User: The target is the Roadblock/LAMTOR2 domain-containing protein from Natrialbaceae, and the binder is a 77-residue minibinder.
Target sequence: MTDPDSTYGEVVAYARDDLGDDLRAVDYFDSTEYASLYIRDDVAGLYTESEFERMSVERMSNLLNVSFFEGIYDVGDFQYSVRRFDEALLIFIPVSDSSGLVISTEVDLSTSIVRFAEECFDLAQAATE
Starting binder sequence: SMEKEEIKKEIKFLKKLEAELLEIVAKIHEKYFDMALEAKSFKDAWEILEKGAKIKVKLGGEIREARDRYRKLEKEL

Co-folded model of the target and the binder:
């Protein structure tokens, strides 16, 4: 019953402290809703309703595909993924079978994206026990 | 030898089966993703994608079984 702003507050705080203006957004989703935990002002207006709907379906699909890929590769539990585009990095972190976090950043970071993603993963795991 | 040739034929069959199953997984993924894009609510999209995911997980088990089988047979050559 805990709301995602409270549950993942430490993830957001870390991401904002570590990346500053390079952090674009931190989003939560589950089987019923999508919630913005942080969004940089210039990112807030970038997407149409249609683009948002497609993004939402893609994010649900990624979460629901985790079990398939775990079975195919048989190398343990999926933890996080990082996708790089020309204008953004997207980090996906499942936090339960039915919920996940998506963290969006600029591409030119002064810190390691892998180290950043691992710390976000560790904090997300600590938040859910 | 005759036994060795039979093993080679089985390996080829299992690799073909794996490839066909992977093709089916791709089609299932595409079908359910497209259906979810047309859903009228977040919950409906989720339920559609969940149905597709369950089918893919089952097919993934068959893919893994075929892969494990031919890898074992390859060690016998």
């Amino acid at each position: 019953m805990t709301d995602p702003d409270s549950t993942y507050g430490e993830v957001v705080a870390y991401a904002r402290d570590d990346l500053g203006d390079d952090l674009r957004a931190v989003d939560y989703f589950d089987s019923t809703e999508y919630a913005s935990l942080y969004i940089r002002d210039d990112v807030a207006g970038l997407y149409t309703e249609s683009e948002f709907e497609r993004m939402s379906v893609e994010r649900m699909s990624n979460l629901l595909n985790v079990s398939f890929f775990e079975g195919i590769y048989d190398v343990g539990d999926f933890q996080y993924s990082v996708r790089r585009f020309d204008e953004a990095l997207l980090i996906f972190i499942p936090v339960s079978d039915s919920s996940g976090l998506v963290i969006s950043t600029e591409v030119d970071l002064s810190t390691s994206i892998v180290r950043f993603a691992e710390e976000c993963f560790d904090l997300a795991q600590a938040a859910t026990e | 030898s005759m036994e060795k040739e039979e093993i080679k034929k089985e390996i080829k069959f299992l690799k073909k089966l794996e490839a066909e199953l992977l093709e089916i997984v791709a089609k299932i993924h595409e079908k359910y993703f497209d259906m979810a894009l047309e859903a009228k609510s977040f919950k409906d999209a989720w339920e559609i994608l969940e149905k597709g995911a369950k089918i893919k997980v089952k097919l993934g088990g068959e893919i893994r079984e075929a892969r494990d089988r031919y890898r074992k047979l390859e060690k016998e050559l």
Every structure and outcome discussed here is computed; nothing has been measured. The first candidate carries His29Arg + Leu49Asp + Arg64Asp. What do those residues do, and how does it fare?

Reply: His29, on the binder's first helix, only grazes the target's Ser61 and Asn65. On the second helix, Leu49 packs against target Met60 and Ser61, and Arg64 forms a salt bridge with target Asp74. The triple mutation is predicted to be strongly deleterious, so the start remains the running best. The model no longer places the binder reliably, so no new contacts can be read. A likely contributor is charge: Asp64 would face Asp74 with the same sign, though the three changes can't be separated.

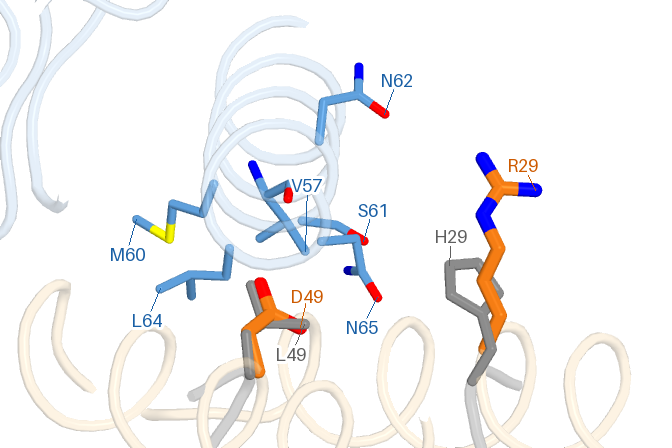
His29Arg and Leu49Asp near target Val57, Met60, Ser61, Asn62, Leu64 and Asn65, with old side chains gray, new ones orange and target residues blue. These views use one predicted model apiece and draw its polar contacts as dashes; the discussion ignores those that don't recur across predictions.

User: Next, Ala36Leu + Lys43Phe + Lys56Leu, again on the start.

Reply: Ala36, on helix 1, lightly touches target Val57. Lys43, early in helix 2, brushes target Ser31, while Lys56, further along, hydrogen-bonds to target Asn65 and packs on Phe68. Together the mutations are expected to hurt badly, and the running best stands. The binding pose is again too uncertain to interpret. Leu56 cannot make the hydrogen bond that Lys56 made, which may be part of the cost, but this candidate doesn't isolate it.

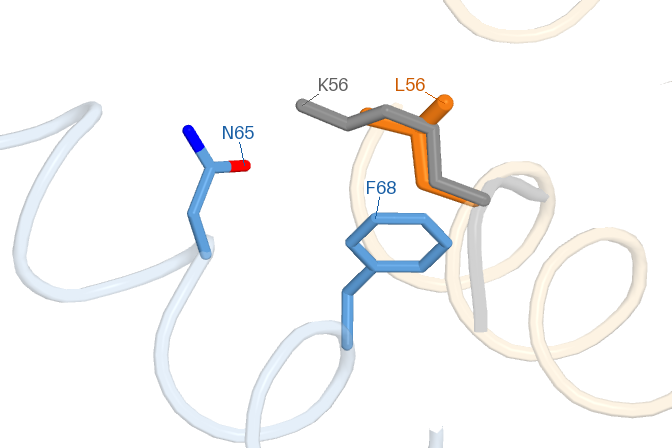
Lys56Leu, laid onto the earlier design's pose, beside target Asn65 and Phe68.

User: What about Ala45Gln alone?

Reply: Ala45 is on helix 2, packed against target Met60. The swap is predicted to be neutral, and the running best is kept. Gln45 still packs on Met60 and adds a hydrogen bond to target Glu53. The longer polar side chain seems to be tolerated here, but the extra bond brings no predicted gain.

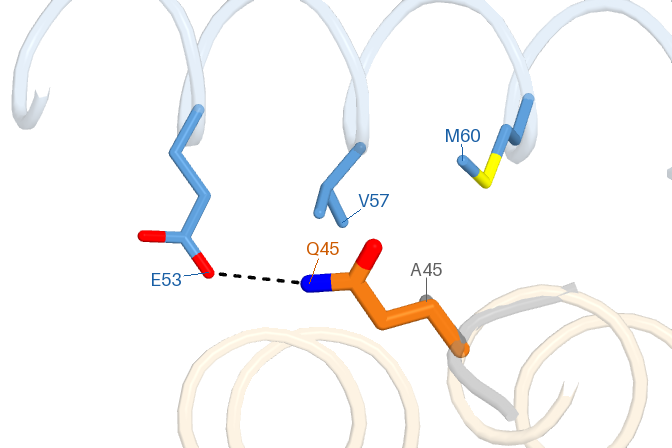
Ala45Gln with target Glu53, Val57 and Met60.

User: Then Ala36Trp, by itself?

Reply: This is the helix 1 alanine that just touches target Val57. Putting Trp there is predicted to be highly deleterious, so it is dropped. No trustworthy pose remains to show where the ring goes. The simplest inference is size: Trp is far larger than Ala, and there may be no room for it beside Val57.

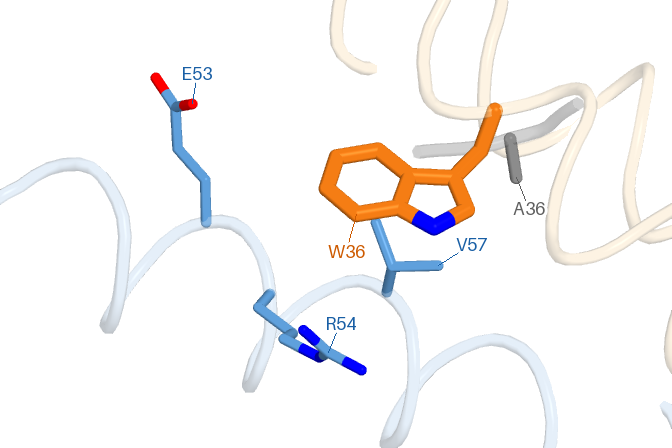
Ala36Trp with target Glu53, Arg54 and Val57.

User: Consider Ala45Gly + Ala53Phe + Arg64Gln.

Reply: All three positions are on helix 2. Ala45 packs on target Met60, Ala53 on target Leu64, and Arg64 pairs with target Asp74. The combination is expected to hurt a great deal, leaving the running best unchanged. Its contacts can't be read with any confidence. Phe53 is much bulkier than the alanine it replaces and may crowd Leu64, but any of the three could be responsible.

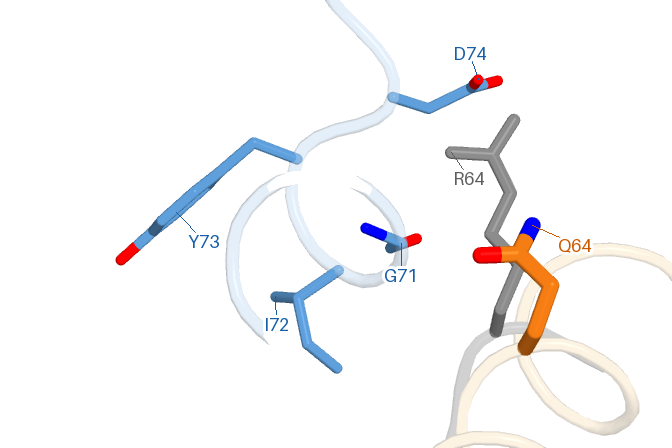
Arg64Gln with target Gly71, Ile72, Tyr73 and Asp74.

User: And Glu47Asn + Val57Asn?

Reply: Both are on helix 2. Glu47 has no steady contact with the target, whereas Val57 packs on target Ser67 and Phe68. This pair is predicted to be beneficial and becomes the running best. Asn57 now hydrogen-bonds to Ser67 and to the backbone of Phe68, a plausible source of the gain, since Val's side chain can do neither. Asn47 still touches nothing steadily, though its share is untested. The gain comes despite two losses: Lys56 no longer packs on Phe68, and Arg64 gives up its salt bridge with Asp74.

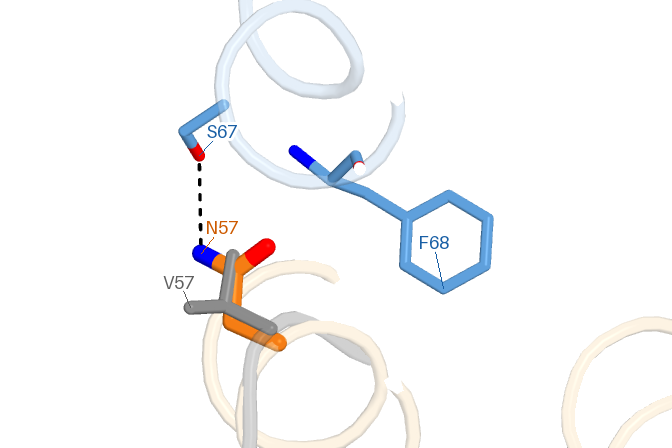
Val57Asn with target Ser67 and Phe68.

User: On that new background, Ile63Tyr?

Reply: Ile63, toward the end of helix 2, packs on target Ile72. Tyr here is predicted to be deleterious, a plain loss rather than a collapse, and the running best stays. Tyr63 still reaches Ile72, but binder Glu50 loses its packing on target Leu64. One inference is that a larger side chain with a polar hydroxyl suits aliphatic Ile72 less well than Ile does.

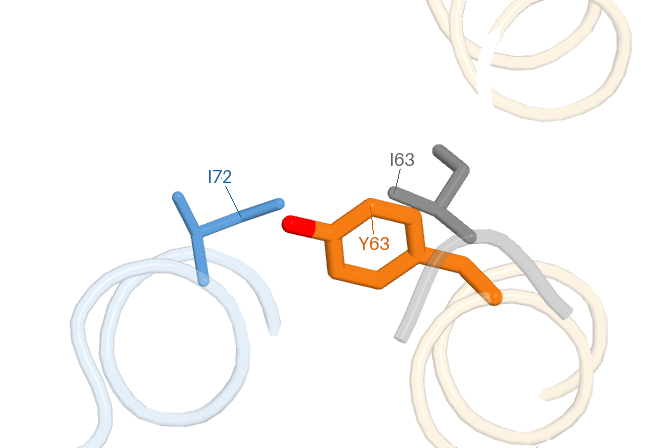
Ile63Tyr with target Ile72.

User: How about Phe42His + Ala53Glu + Asn57Ile?

Reply: Phe42, near the start of helix 2, packs on target Thr32, Glu33, Tyr34, Ser56 and Met60. Ala53 packs on Leu64, and Asn57 makes the hydrogen bonds to Ser67 and the Phe68 backbone. Overall the candidate is predicted to be neutral, so nothing is carried forward. His42 gains hydrogen bonds to the backbones of Asp30 and Glu33 but drops its contacts with Tyr34 and Ser56. Glu53 packs on Leu64 and Asn65, while Ile57 keeps only packing on Phe68. New polar contacts at 42 may offset those lost at 57, but the sum hides the individual effects.

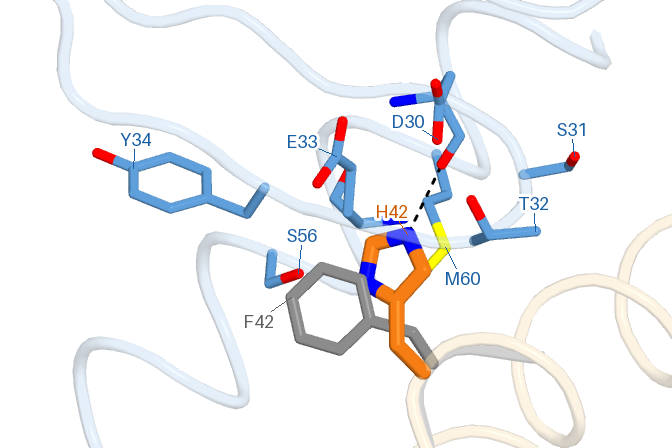
Phe42His with target Asp30, Ser31, Thr32, Glu33, Tyr34, Ser56 and Met60.

User: Now Ala36Phe + Trp46Gln.

Reply: Ala36 is the small residue beside target Val57. Trp46, on helix 2, covers a broad patch: target Ser31, Met60, Leu63, Leu64 and Ser98. Changing both is expected to be severely harmful, and the running best holds. No dependable pose comes out. Gln46 lacks the large aromatic surface that covered the patch, and Phe36 adds bulk beside Val57; either or both may matter.

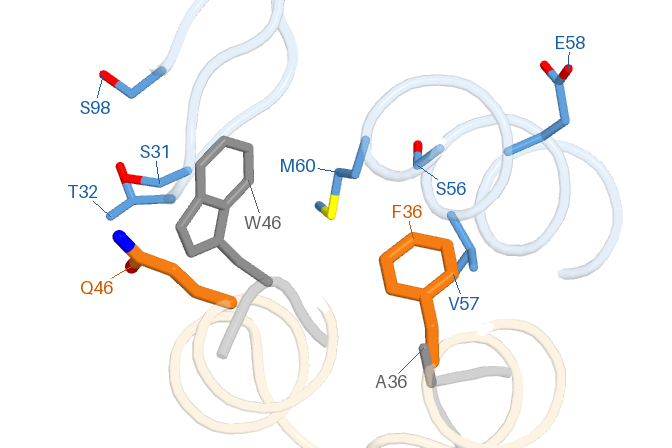
Trp46Gln and Ala36Phe, laid onto the earlier design's pose, with target Ser31, Thr32, Ser56, Val57, Glu58, Met60 and Ser98.

User: What does Ala36Leu do without any partners?

Reply: It replaces the same lightly touching alanine with a mid-sized nonpolar residue. Even alone, it is predicted to be strongly deleterious, and it is rejected. The pose is lost to confident reading here too. Leu is as greasy as one could ask for next to Val57, so lack of hydrophobicity is an unlikely cause; excess size fits better.

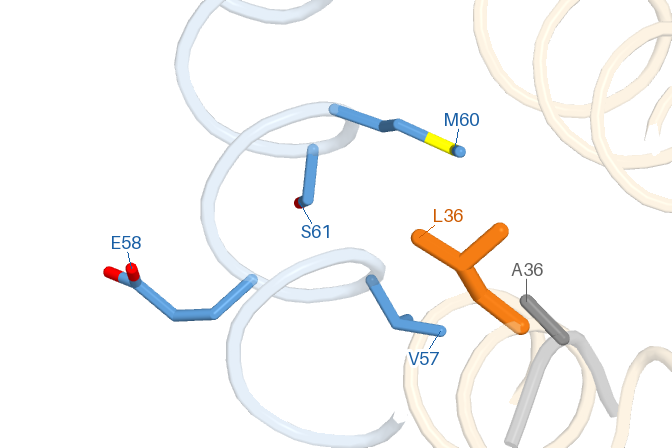
Ala36Leu, laid onto the earlier design's pose, with target Val57, Glu58, Met60 and Ser61.

User: Ala36Glu + Asn57His, then?

Reply: Ala36 touches Val57 lightly, and Asn57 holds its hydrogen bonds to Ser67 and the Phe68 backbone. The pair is predicted to be very damaging, so the running best is unchanged. With no reliable pose, His57's contacts are unknown. Glu36 is both larger than Ala and charged beside a nonpolar valine, which may account for much of the loss, though His57 can't be cleared.

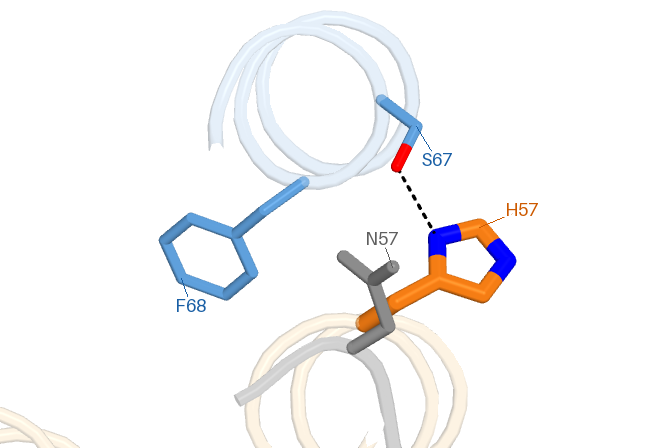
Asn57His with target Ser67 and Phe68.

User: Try Phe42Leu on its own.

Reply: Phe42 packs on target Thr32, Glu33, Tyr34, Ser56 and Met60. Leu is predicted to be beneficial here, and this candidate becomes the running best. Leu42 keeps all those partners except Tyr34, and neighbouring Lys43 now packs on Thr32. A smaller nonpolar side chain may simply fit this spot better, but the contacts alone don't clearly explain the gain.

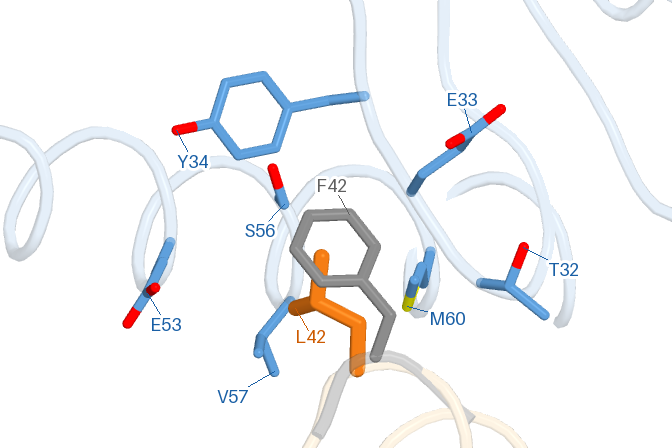
Phe42Leu with target Thr32, Glu33, Tyr34, Glu53, Ser56, Val57 and Met60.

User: With Leu42 in place, what about Arg64Lys?

Reply: In this background Arg64 hardly touches the target, just grazing Gly71. The change is predicted to be neutral and isn't adopted. Lys64 does pack on Asp74 and form a salt bridge with it, as opposite charges would favor. Such an exposed pairing may add little, because both partners also interact well with water.

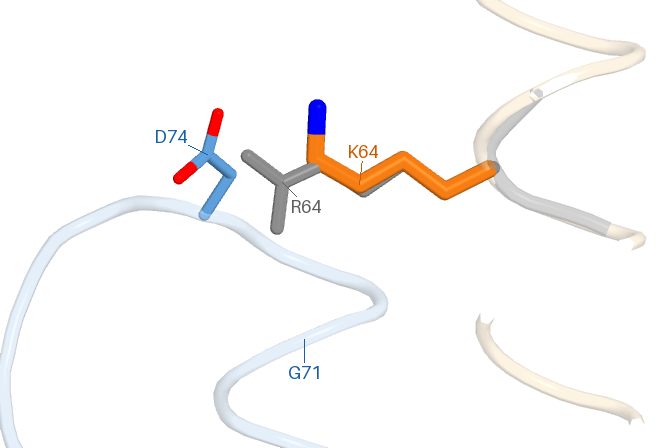
Arg64Lys with target Gly71 and Asp74.

User: Next is Lys43Tyr + Leu49Met + Arg67Ile.

Reply: All are on helix 2: Lys43 packs on target Thr32, Leu49 on Met60 and Ser61, and Arg67 hydrogen-bonds to the backbone of Ile72. Together they are expected to hurt badly, and the running best remains. Tyr43 packs on Ser31 and Thr32, Met49 shifts to Val57 and Ser61, and Ile67 has no steady contact. Leu42 loses Ser56 and Ala53 loses Leu64, yet Ala36, Ala45 and Arg64 gain contacts. That mixed picture doesn't explain so large a drop.

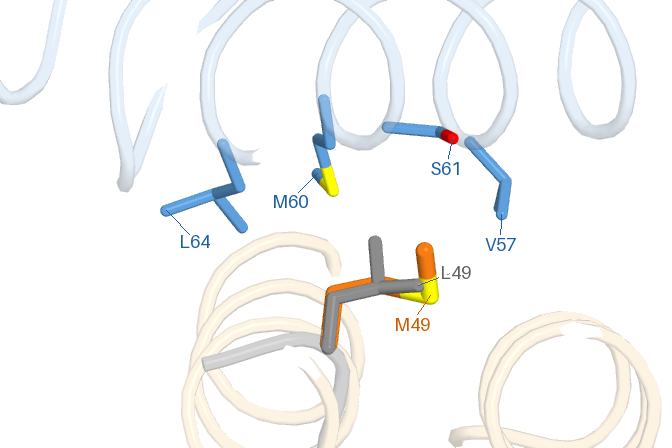
Leu49Met with target Val57, Met60, Ser61 and Leu64.

User: And Leu22Trp + Arg64Lys + Arg67Ile?

Reply: Leu22, on helix 1, has no steady target contact. Arg64 grazes Gly71, and Arg67 bonds to the Ile72 backbone. The trio is predicted to be beneficial and becomes the running best. Trp22 now packs on target Phe68 and Ile72, Lys64 packs on Ile72 and Asp74 with a salt bridge to the latter, and Ile67 touches nothing steadily. Trp22's new nonpolar, aromatic contact is a reasonable explanation, particularly as Arg64Lys alone was neutral, but neither Trp22 nor Ile67 has been isolated.

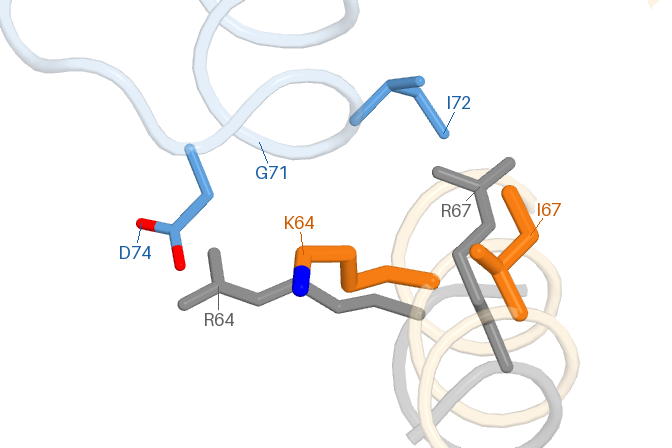
Arg64Lys and Arg67Ile with target Gly71, Ile72 and Asp74.

User: From there, Leu42Phe + Asn57Thr?

Reply: Leu42 packs on target Thr32, Glu33, Ser56 and Met60; Asn57 bonds to Ser67 and the Phe68 backbone. This double mutation is predicted to be strongly deleterious, so both original residues stay. Phe42 regains Tyr34, but Lys43 loses Thr32. Thr57 keeps the bond to Ser67 and loses the one to Phe68's backbone. That lost bond may contribute, as may the return of the larger Phe; the contacts don't settle the split.

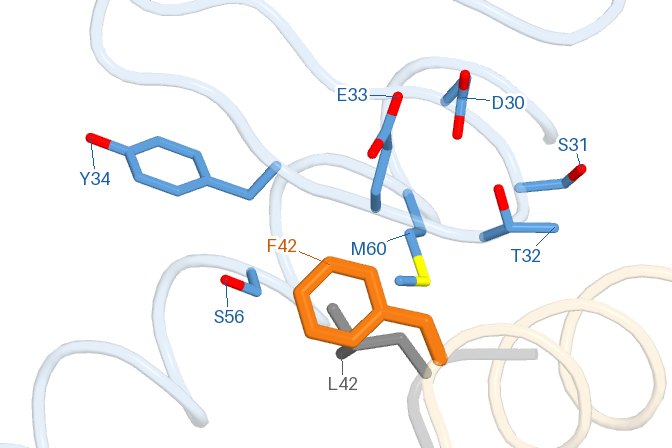
Leu42Phe with target Asp30, Ser31, Thr32, Glu33, Tyr34, Ser56 and Met60.

User: Leu49Phe + Lys56Met?

Reply: Leu49 packs on Met60 and Ser61, and Lys56 hydrogen-bonds to Asn65. The pair is expected to be severely harmful and is discarded. Phe49 touches more of the target, namely Val57, Met60, Ser61 and Leu64, and binder His29 gains hydrogen bonds to Ser61 and Asn65. Met56, however, only skims Asn65 and Phe68, and Glu50 loses Leu64. Met cannot replace the lysine's hydrogen bond, a possible part of the cost; more contacts at 49 evidently don't guarantee a better prediction.

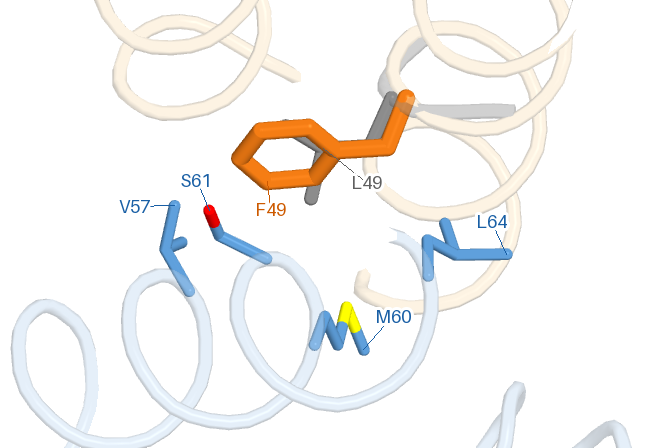
Leu49Phe with target Val57, Met60, Ser61 and Leu64.

User: What about Leu37Ala + Leu42Ile?

Reply: Leu37, on helix 1, packs on target Arg54 and Val57, while Leu42 covers Thr32, Glu33, Ser56 and Met60. The candidate is predicted to be neutral, and the running best is retained. Ala37 barely reaches its old partners. Ile42 trades Ser56 for Tyr34, and Lys43 loses Thr32. Ile is as nonpolar as Leu and similar in size, which may be why position 42 copes.

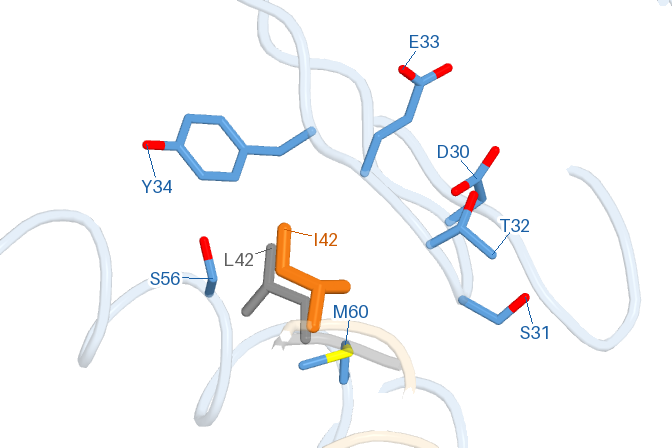
Leu42Ile, from the candidate with Leu37Ala, with target Asp30, Ser31, Thr32, Glu33, Tyr34, Ser56 and Met60.

User: And Leu37His + Leu42Ile?

Reply: The same two leucines change, with the same starting contacts. Again the prediction is no real difference, so neither mutation is carried forward. His37 still packs on Arg54 and Val57, and Ile42 again exchanges Ser56 for Tyr34. Position 37 appears to accept a polar ring as well as a small side chain, at least alongside Ile42.

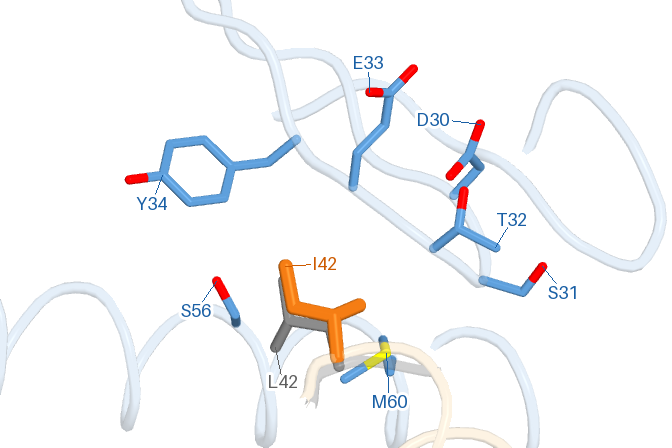
Leu42Ile, from the candidate with Leu37His, with target Asp30, Ser31, Thr32, Glu33, Tyr34, Ser56 and Met60.

User: Which design is best overall, then?

Reply: It is the one carrying Leu22Trp + Phe42Leu + Glu47Asn + Val57Asn + Arg64Lys + Arg67Ile, predicted to be far better than the start.
Final binder sequence: SMEKEEIKKEIKFLKKLEAELWEIVAKIHEKYFDMALEAKSLKDAWNILEKGAKIKNKLGGEIKEAIDRYRKLEKEL

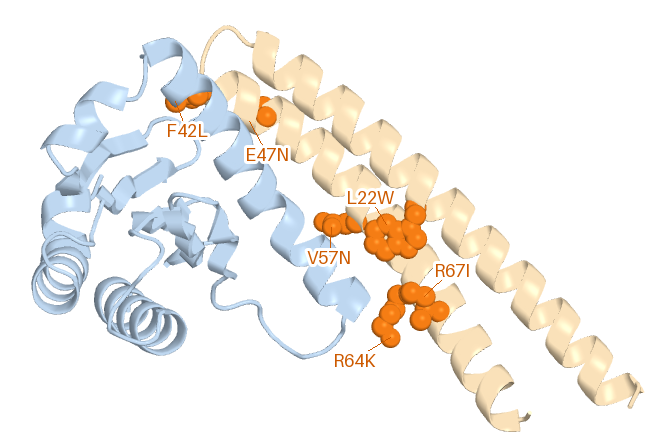
The whole final complex, with the target pale blue, the binder pale orange and the side chains that differ from the start shown as orange spheres.

User: What does this target want from a binder?

Reply: The predictions favor two helices presenting a mostly nonpolar face, with polar groups at a few chosen points. On helix 1, Trp22 and Val25 pack on target Phe68, Phe33 and Leu37 on Val57. Position 36 gives the firmest lesson: keep it small. Leu and Trp each fail there alone, and Phe and Glu fail in combinations. Position 37 is more forgiving.

On helix 2, position 42 favors a medium nonpolar side chain: Leu improves on Phe, and Ile looks comparable in combinations. Trp46 covers the broadest patch, and the only candidate that removes it fares badly, though it also alters Ala36. Leu49 is best left alone for now, since Asp, Met and Phe all appear in losing combinations, none tested singly. Ile63 suits Ile72 better than Tyr does.

For polar contacts, Lys56 can bond to Asn65, and Asn57 to Ser67 and the Phe68 backbone. Keeping both is sensible, although a candidate with Ile57 came out neutral overall. Near Asp74, Lys and Arg at 64 look interchangeable; a negative charge there is a poor bet, if not an isolated one.

Above all, avoid bulk at 36, and don't count contacts as proof of improvement: several candidates gain them and are still predicted to be no better, or much worse.